Scientist: The target is a bacterial ArsR family transcriptional regulator, with this sequence: MESATATRMFEALSSPVRLAVFRRLVREGPEGMVASAIAEALDLPPTNLSFHLKNLSQAGLVSATQEGRFQRYRAHVEVMVELISYLAEDCCAGAFEQCIELPLPTAPGRRRSTTRPARPVTRPTR
The starting minibinder is: SEEEERRREFLRRVLRFLPRQIKRLMAGKKKSEETYRELAEVPVEVLMELLDTEEGRALLRRYLRRARQ

In silico complex, binder last:
């Protein structure tokens, strides 16, 4: 991964709105969320959200598929793994490898759609 | 859960280099220290999701193997 690519990804995430959207999609897991559900969950105007999802998509951080009349968005988690590996490359590869050695959680480990952080993200104003 | 929170805290500790590396990458963008810490939470959340399944761990191993070549 090139440094310019990594920089553009973090610039896209530097907006409070885009950061909140991306973090929510990560927590939702591989199924992602339809755009209307994202807007409702984050209390965002749909046109405002659409603009931010386009920005995130252009940065390569999310992908969309059409489901009938709806667009379903997913966090592009492989891009994030590549980004983490890029950031660790010079100093900290052993730290990153330690994450893989963690034991798998006991069942139920698949709670993506029901896992909620205790602290909500701030309401965006842009 | 308590187990989930312990794993999250462990990942934060292992990845404590991230805010500094993000700041170095974005030199000249003039973000706050809080912003770099918030950005560093994204990798923690991604790993929490991926490490929760065998499929996610296999993905991570594949990327690490490629990086070592």
């Amino acid at each position: 991964m090139e440094s310019a690519t990594a920089t553009r990804m973090f610039e896209a995430l530097s907006s409070p709105v885009r950061l909140a959207v991306f973090r929510r999609l990560v927590r939702e897991g591989p199924e992602g969320m339809v755009a209307s559900a994202i807007a409702e969950a984050l209390d965002l105007p749909p046109t405002n959200l659409s603009f931010h999802l386009k920005n995130l998509s252009q940065a390569g951080l999310v992908s969309a598929t059409q489901e009938g009349r709806f667009q379903r968005y997913r966090a592009h988690v492989e891009v994030m793994v590549e980004l983490i590996s890029y950031l660790a490359e010079d100093c900290c590869a052993g730290a990153f490898e330690q994450c893989i050695e963690l034991p798998l959680p006991t069942a139920p480990g698949r709670r993506r759609s029901t896992t909620r952080p205790a602290r909500p993200v701030t309401r965006p104003t842009r | 859960s308590e187990e989930e929170e312990r794993r999250r805290e462990f990942l934060r500790r292992v990845l404590r280099f991230l805010p500094r590396q993000i700041k170095r990458l974005m030199a000249g963008k003039k973000k706050s220290e809080e912003t770099y810490r918030e950005l560093a939470e994204v990798p923690v959340e991604v790993l929490m999701e991926l490490l929760d399944t065998e499929e996610g761990r296999a993905l991570l191993r594949r990327y690490l193997r490629r990086a070592r070549q």
All the structures and effects on binding we discuss come from computation, not experiment.

Does E3->H + L11->S + L64->Q reduce the binder's affinity for the target?

Colleague: Yes, predicted affinity decreases. Binder L11 lies against target C99, a contact the small, polar serine loses. In the third helix, L64 touches target F96, E97 and I100, while glutamine keeps only E97. H3 has no steady partner, and the pose shifts. Lost hydrophobic contact is a plausible cause, and the starting design remains the running best.

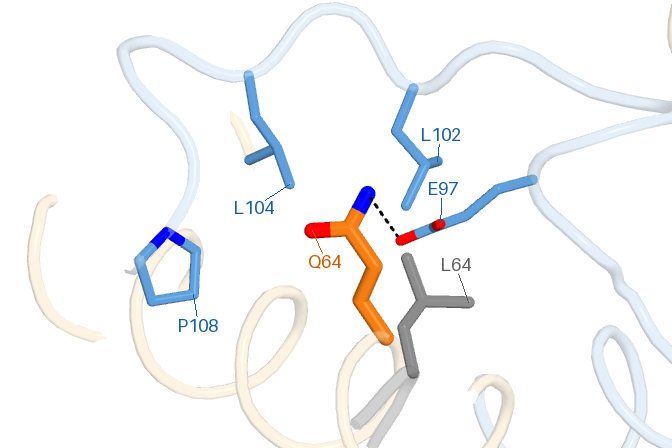
L64->Q near target E97, L102 and L104, with the old binder laid onto the new pose, the old side chain gray, the new one orange and target residues blue. Only one of the repeated predictions is pictured each time, with dashes for its possible hydrogen bonds; the text follows the consensus of the predictions, so the two can differ.

Scientist: Indicate whether R7->F + E38->Q + L51->Q raises, lowers, or preserves binding.

Colleague: It lowers predicted binding. Binder Q38 settles against target L19, but F7 and Q51 lose their predecessors' faint contacts with the target's loop beyond C99. The binder also shifts, separating its V14 from target C99 and its F17 from target C92. That may matter more than the local changes.

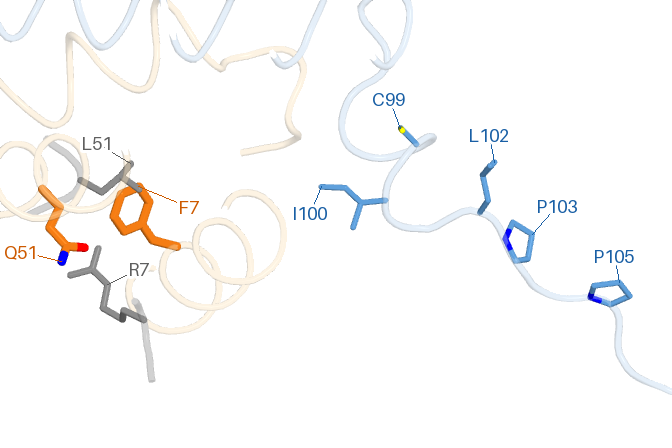
L51->Q and R7->F, with target C99, I100, L102, P103 and P105.

Scientist: What happens to binding if we go with F17->I + K31->F + L50->A + D52->K?

Colleague: Predicted binding gets much weaker, and no reliable pose emerges. In the starting design, binder F17 rests on target A88, C92 and A95, K31 forms a salt bridge with target E11, and L50 touches target V77. D52 has no regular partner. Several contacts are disturbed together, so I can't single one out.

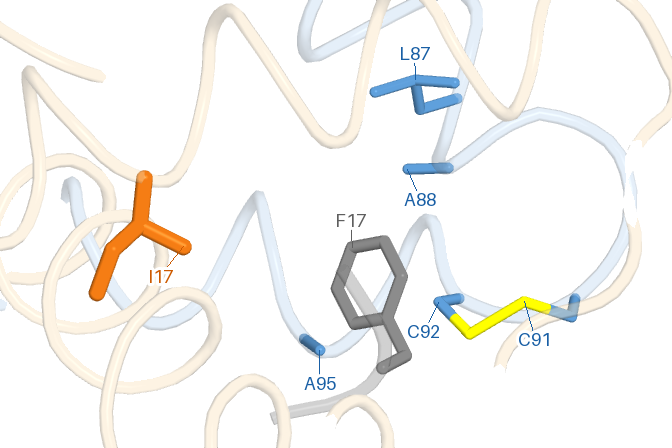
F17->I, with the variant laid onto the earlier pose, near target A88, C92 and A95.

Scientist: Does L15->F + L18->F + I22->K reduce affinity?

Colleague: Yes, predicted affinity falls sharply, and the placement becomes uncertain. These first-helix residues originally meet target C99, L87 and F10, respectively. Bulkier rings may crowd the interface, and lysine would bring a charge to the target's nonpolar F10.

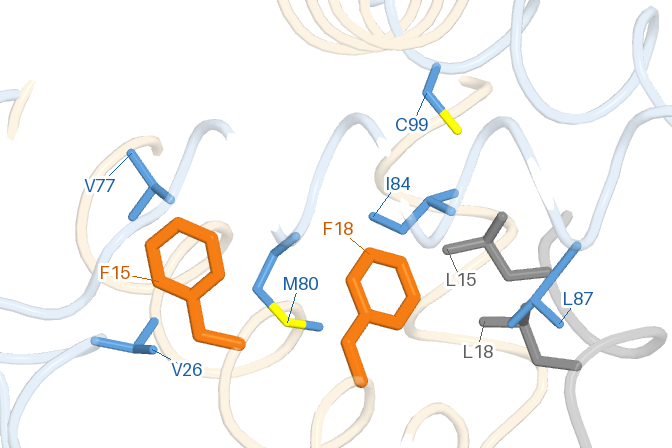
L18->F and L15->F, with the variant laid onto the earlier pose, near target I84, L87 and C99.

Scientist: Indicate whether E4->K + L39->M + R68->E raises, lowers, or preserves binding.

Colleague: It lowers predicted binding greatly. Binder R68 pairs with target E97, so glutamate turns an attraction into a likely repulsion. In the second helix, M39 keeps target F10 but trades L13 for the more polar S14. Binder position 4 stays out of contact. The pose moves too, breaking the salt bridge from binder K31 to target E11.

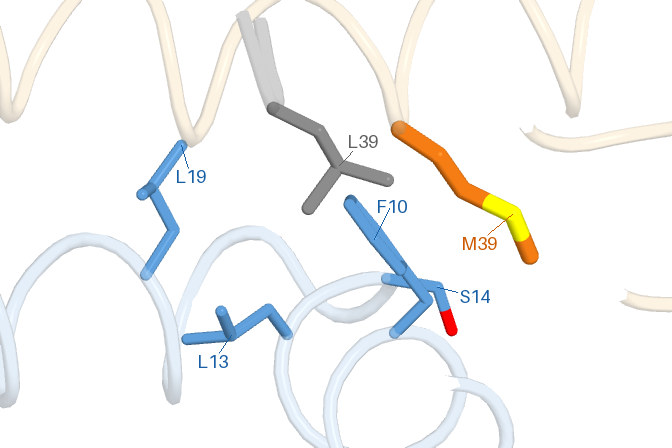
L39->M, with target F10, L13, S14 and L19.

Scientist: What happens to binding with L11->Y + L18->H + E49->Y + D52->N?

Colleague: It is predicted to weaken a great deal. Binder Y11 still meets target C99, Y49 reaches target G29, and N52 grazes target L104. But the more polar H18 loses leucine's contact with target L87, and binder F17 leaves target A88 and C92 as the pose shifts. The first helix seems less well seated.

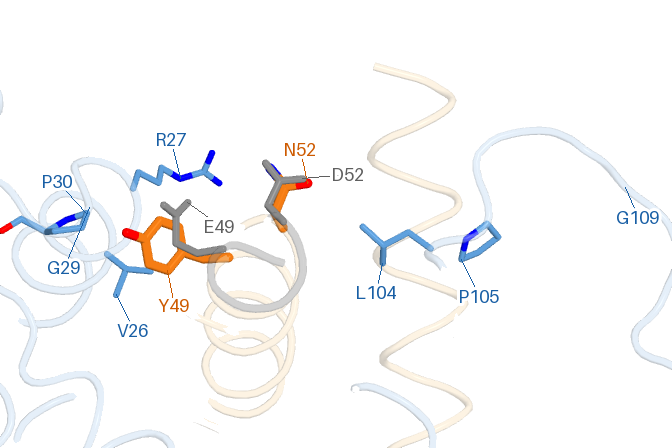
E49->Y and D52->N, with target V26, R27, G29 and L104.

Scientist: Does V42->L + P43->L + E49->R reduce affinity?

Colleague: No, predicted affinity increases, and this becomes the running best. All three sit in the binder's second helix. V42 touches target F22 and M80, whereas the longer leucine spans L13, L19, F22 and R23. Binder L43 keeps proline's contact with target I84 and adds F10. Binder R49 lies along target V26 and R27, which glutamate only brushes.

Fuller hydrophobic packing probably helps, and removing a proline may steady the helix, though the credit belongs to the set.

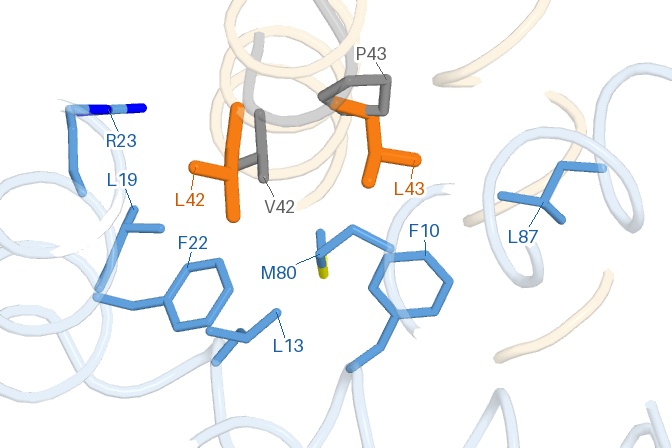
V42->L and P43->L, with target F10, L13, L19, F22 and R23.

Scientist: Building on that, indicate whether L25->Y + K29->R + R49->Q raises, lowers, or preserves binding.

Colleague: It lowers predicted binding substantially. Binder L25 nestles against target S3, A6, T7 and F10. Tyrosine keeps S3 and F10, reaches Y86 and L87, and makes hydrogen bonds. Binder R29 trades lysine's contact with target T7 for a salt bridge to E11. Those gains don't explain the drop, but Q49 nearly lets go of target V26 and R27, which may contribute.

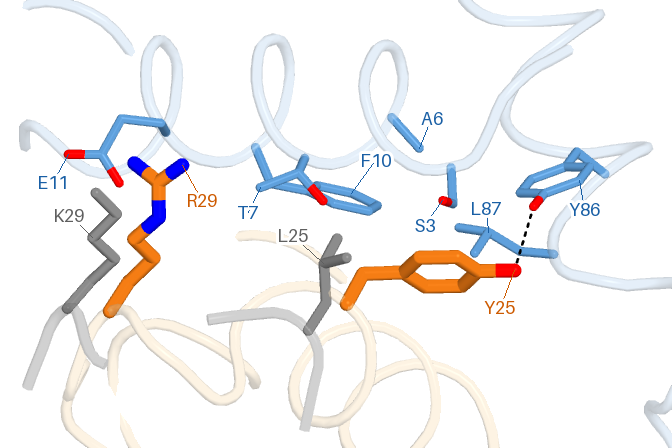
L25->Y and K29->R, with target S3, T7, F10, E11 and Y86.

Scientist: What happens to binding with R13->V + R57->N + L60->M?

Colleague: Predicted binding gets far weaker. In the running best, binder R57 hydrogen-bonds to the backbone of target I100 and L102 and lies against I100 and L104. The shorter asparagine touches only P105. Binder M60 keeps target V81 but loses I100, and position 13 stays marginal. The third helix appears to lose its hold on that target loop.

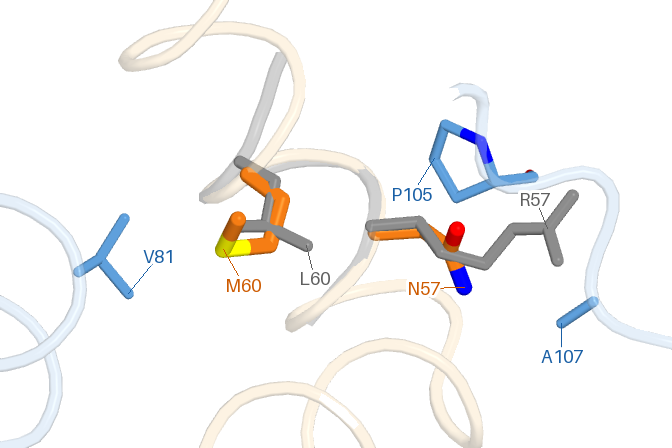
R57->N and L60->M, with the old binder laid onto the new pose, near target V81, P105 and A107.

Scientist: Does S1->E + I22->L + M26->L reduce affinity?

Colleague: Yes, predicted affinity drops steeply. Binder position 1 stays free, L22 keeps isoleucine's partners, target F10 and L87, and L26 keeps target F10 while trading E11 for T7. The salt bridge to target E11 passes from binder K31 to K29, and binder R57 loses its hydrogen bond to target I100. These modest changes don't readily explain so large a fall.

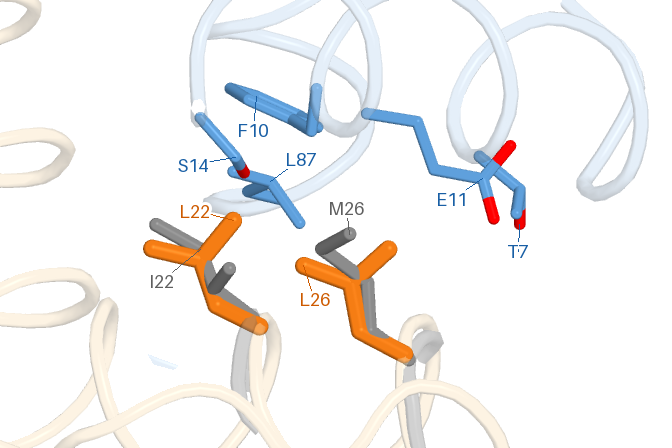
M26->L and I22->L, with target T7, F10, E11 and L87.

Scientist: Indicate whether Q21->I + L25->N + E38->Y raises, lowers, or preserves binding.

Colleague: It lowers predicted binding severely, leaving no trustworthy pose. In the running best, binder Q21 skims target L87 and E38 rests on target L19. My suspicion falls on L25->N, which puts a short, polar group where leucine covers the target's first helix, but it isn't tested alone.

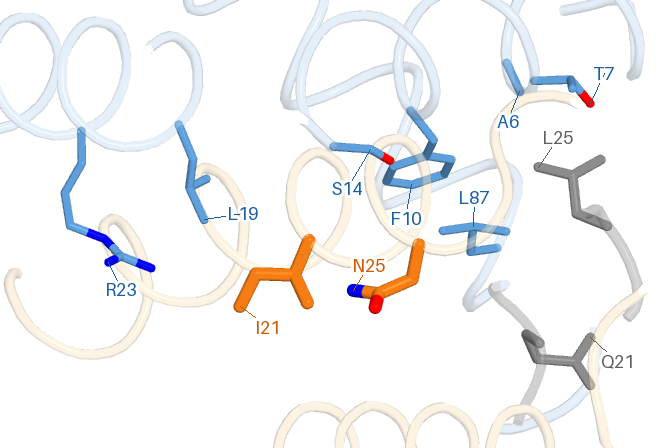
L25->N and Q21->I, with the variant laid onto the earlier pose, near target A6, T7, F10 and L87.

Scientist: What happens to binding with E38->K + L43->R + R57->Q?

Colleague: Binding is expected to be much weaker, and the complex can't be placed with confidence. Arginine would put a charge where binder L43 meets the nonpolar target F10 and I84. Binder K38 reverses a charge beside target L19, and Q57 removes the arginine that bonds to the target's loop backbone. Any of these could hurt.

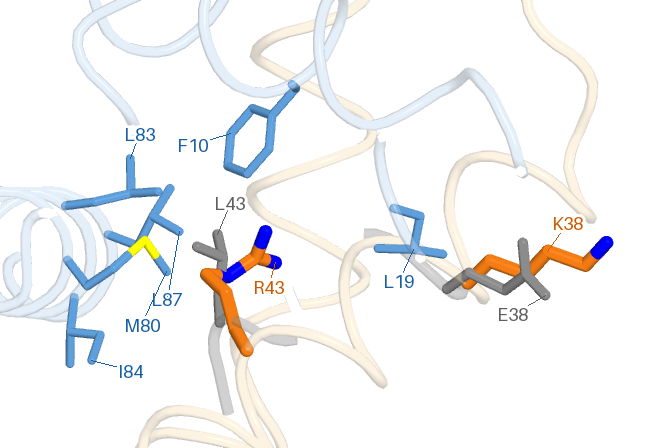
L43->R and E38->K, with target F10, L19, M80 and I84.

Scientist: Does L39->M + L43->F + E45->H + R68->K reduce affinity?

Colleague: Yes, predicted affinity decreases greatly. Binder F43 adds target M80 and L83 to leucine's contacts, but M39 again gives up target L13 for S14. Binder H45 loses glutamate's salt bridges to target R23 and R27, and K68 fails to keep the one to target E97. The lost charge pairs may outweigh the extra packing.

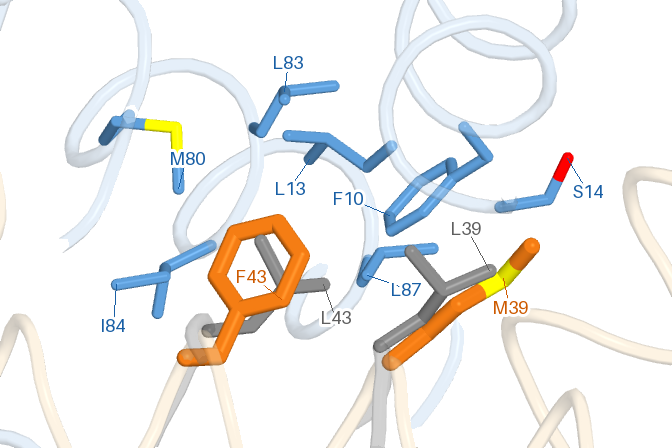
L43->F and L39->M, with target F10, L13, S14, M80, L83 and I84.

Scientist: Indicate whether L18->M + L59->F + L60->V raises, lowers, or preserves binding.

Colleague: It lowers predicted binding drastically, with no dependable pose. In the running best, binder L18 meets target L87, L59 meets target E78 and V81, and L60 meets target V81 and I100. All the replacements are hydrophobic, so shape or helix stability may be the issue.

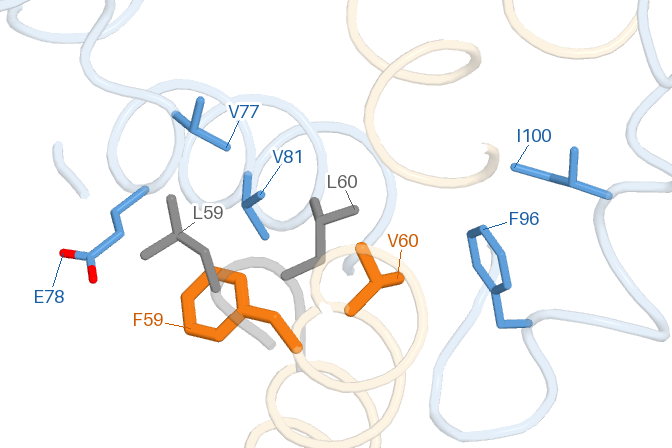
L60->V and L59->F, with target V77, E78, V81 and I100.

Scientist: What happens to binding with S1->W + T53->L + R62->E?

Colleague: Predicted binding weakens a lot. At the binder's tip, W1 only grazes target R111, while L53, in a loop, loses threonine's faint touch on target L104. The clearest loss is the salt bridge from binder R62 to target E78, which another acidic residue cannot supply.

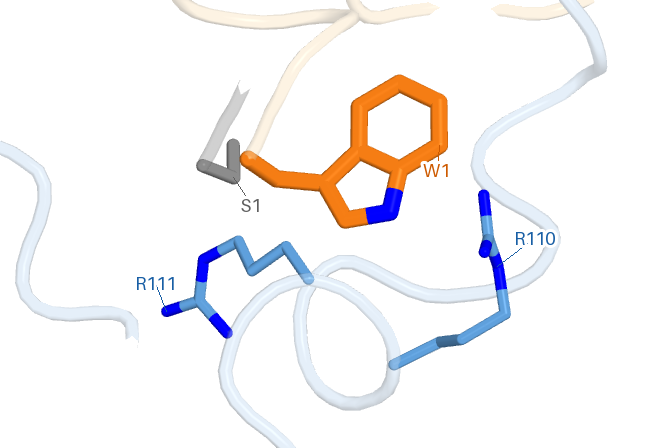
S1->W, with target R110 and R111.

Scientist: Does L50->Q + L51->F + Y63->K + R65->G reduce affinity?

Colleague: No, predicted affinity increases, giving a new running best. Binder Y63 lies against target E78, V81 and E82. Lysine keeps V81, forms a salt bridge with E82 and gains a backbone hydrogen bond with S85, which suits this partly acidic helix. Binder F51 meets target P103 and L104, where leucine meets C99 and I100. Position 50 moves from target V81 to V77, and G65, previously a free arginine, brushes target L102.

The pose shifts, bringing binder F10 against target I100, E101 and L102. The new charge pair and the repacked loop could both contribute.

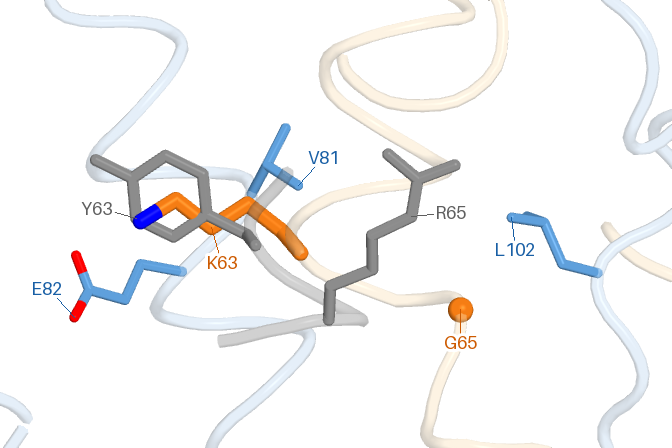
Y63->K and R65->G, with the old binder laid onto the new pose, near target V81, E82 and L102.

Scientist: From there, indicate whether F17->I + E38->D + L60->I raises, lowers, or preserves binding.

Colleague: It roughly preserves predicted binding, so the running best stays. Binder position 17 swaps target C91 for I100. The shorter D38 only skims target L19 and R23, and I60 keeps target L104 but loses V81 and L102. Gains elsewhere, such as binder I22 on target L87, may compensate. So F17->I, earlier part of a large drop, can be tolerated in this setting.

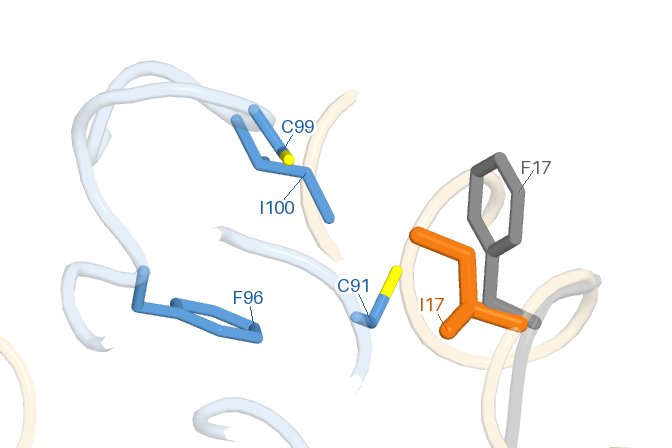
F17->I, with target C91, F96, C99 and I100.

Scientist: What happens to binding with R6->M + E45->Q + Q50->I + R61->W?

Colleague: Predicted binding gets much weaker. Binder M6 settles on target P103, and I50 adds target V81 to V77. However, neutral Q45 exchanges the salt bridges with target R23 and R27 for a hydrogen bond to R23's backbone and contact with V26. Binder W61 touches target T106 but loses arginine's hydrogen bond to the P105 backbone. Again, added packing doesn't seem to make up for lost polar interactions.

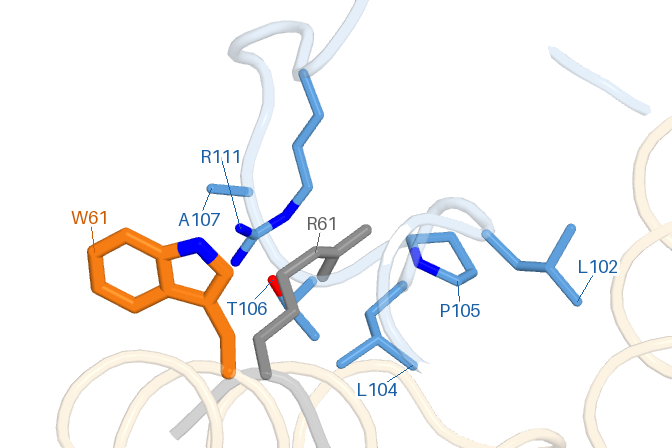
R61->W, with target L104, P105, T106 and A107.

Scientist: Which design is best overall?

Colleague: The one carrying V42->L + P43->L + E49->R and L50->Q + L51->F + Y63->K + R65->G. Its modelled interface is confident, and it is predicted to bind far better than the start: SEEEERRREFLRRVLRFLPRQIKRLMAGKKKSEETYRELAELLVEVLMRQFDTEEGRALLRRKLGRARQ

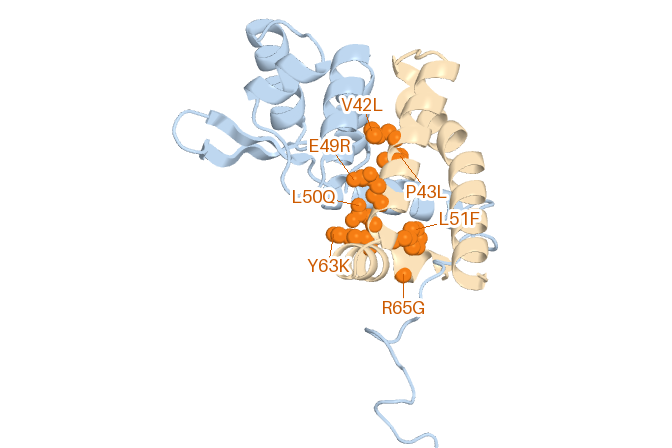
The whole final complex, with the target pale blue, the binder pale orange and side chains that differ from the start as orange spheres.

Scientist: What does this target want from a binder?

Colleague: The predictions favor a hydrophobic core edged with matched charges, though the replacements come in groups, so each preference is an inference. Binder L18, I22, L25, M26, L39, L42 and L43 cover the surface around target F10, L13, L19, F22, M80, I84 and L87. Binder L59, L60 and L64 gather on target V81, while the binder's aromatic F10 and F51 meet the target loop from I100 to L104.

At the edges, they favor an acid at binder position 45 facing target R23 and R27, lysines at 29 and 63 facing target E11 and E82, and arginines at 49 and 61 reaching the target's backbone. Binder positions 17, 38 and 60 show some tolerance.

They argue against polar or charged residues in the core, neutralizing binder E45, shortening binder R57, and placing an acid opposite the target's acidic residues. Extra bulk needs caution too: designs with aromatics at binder positions 18, 25 or 43 all have much weaker predicted binding, even where the ring gains contacts.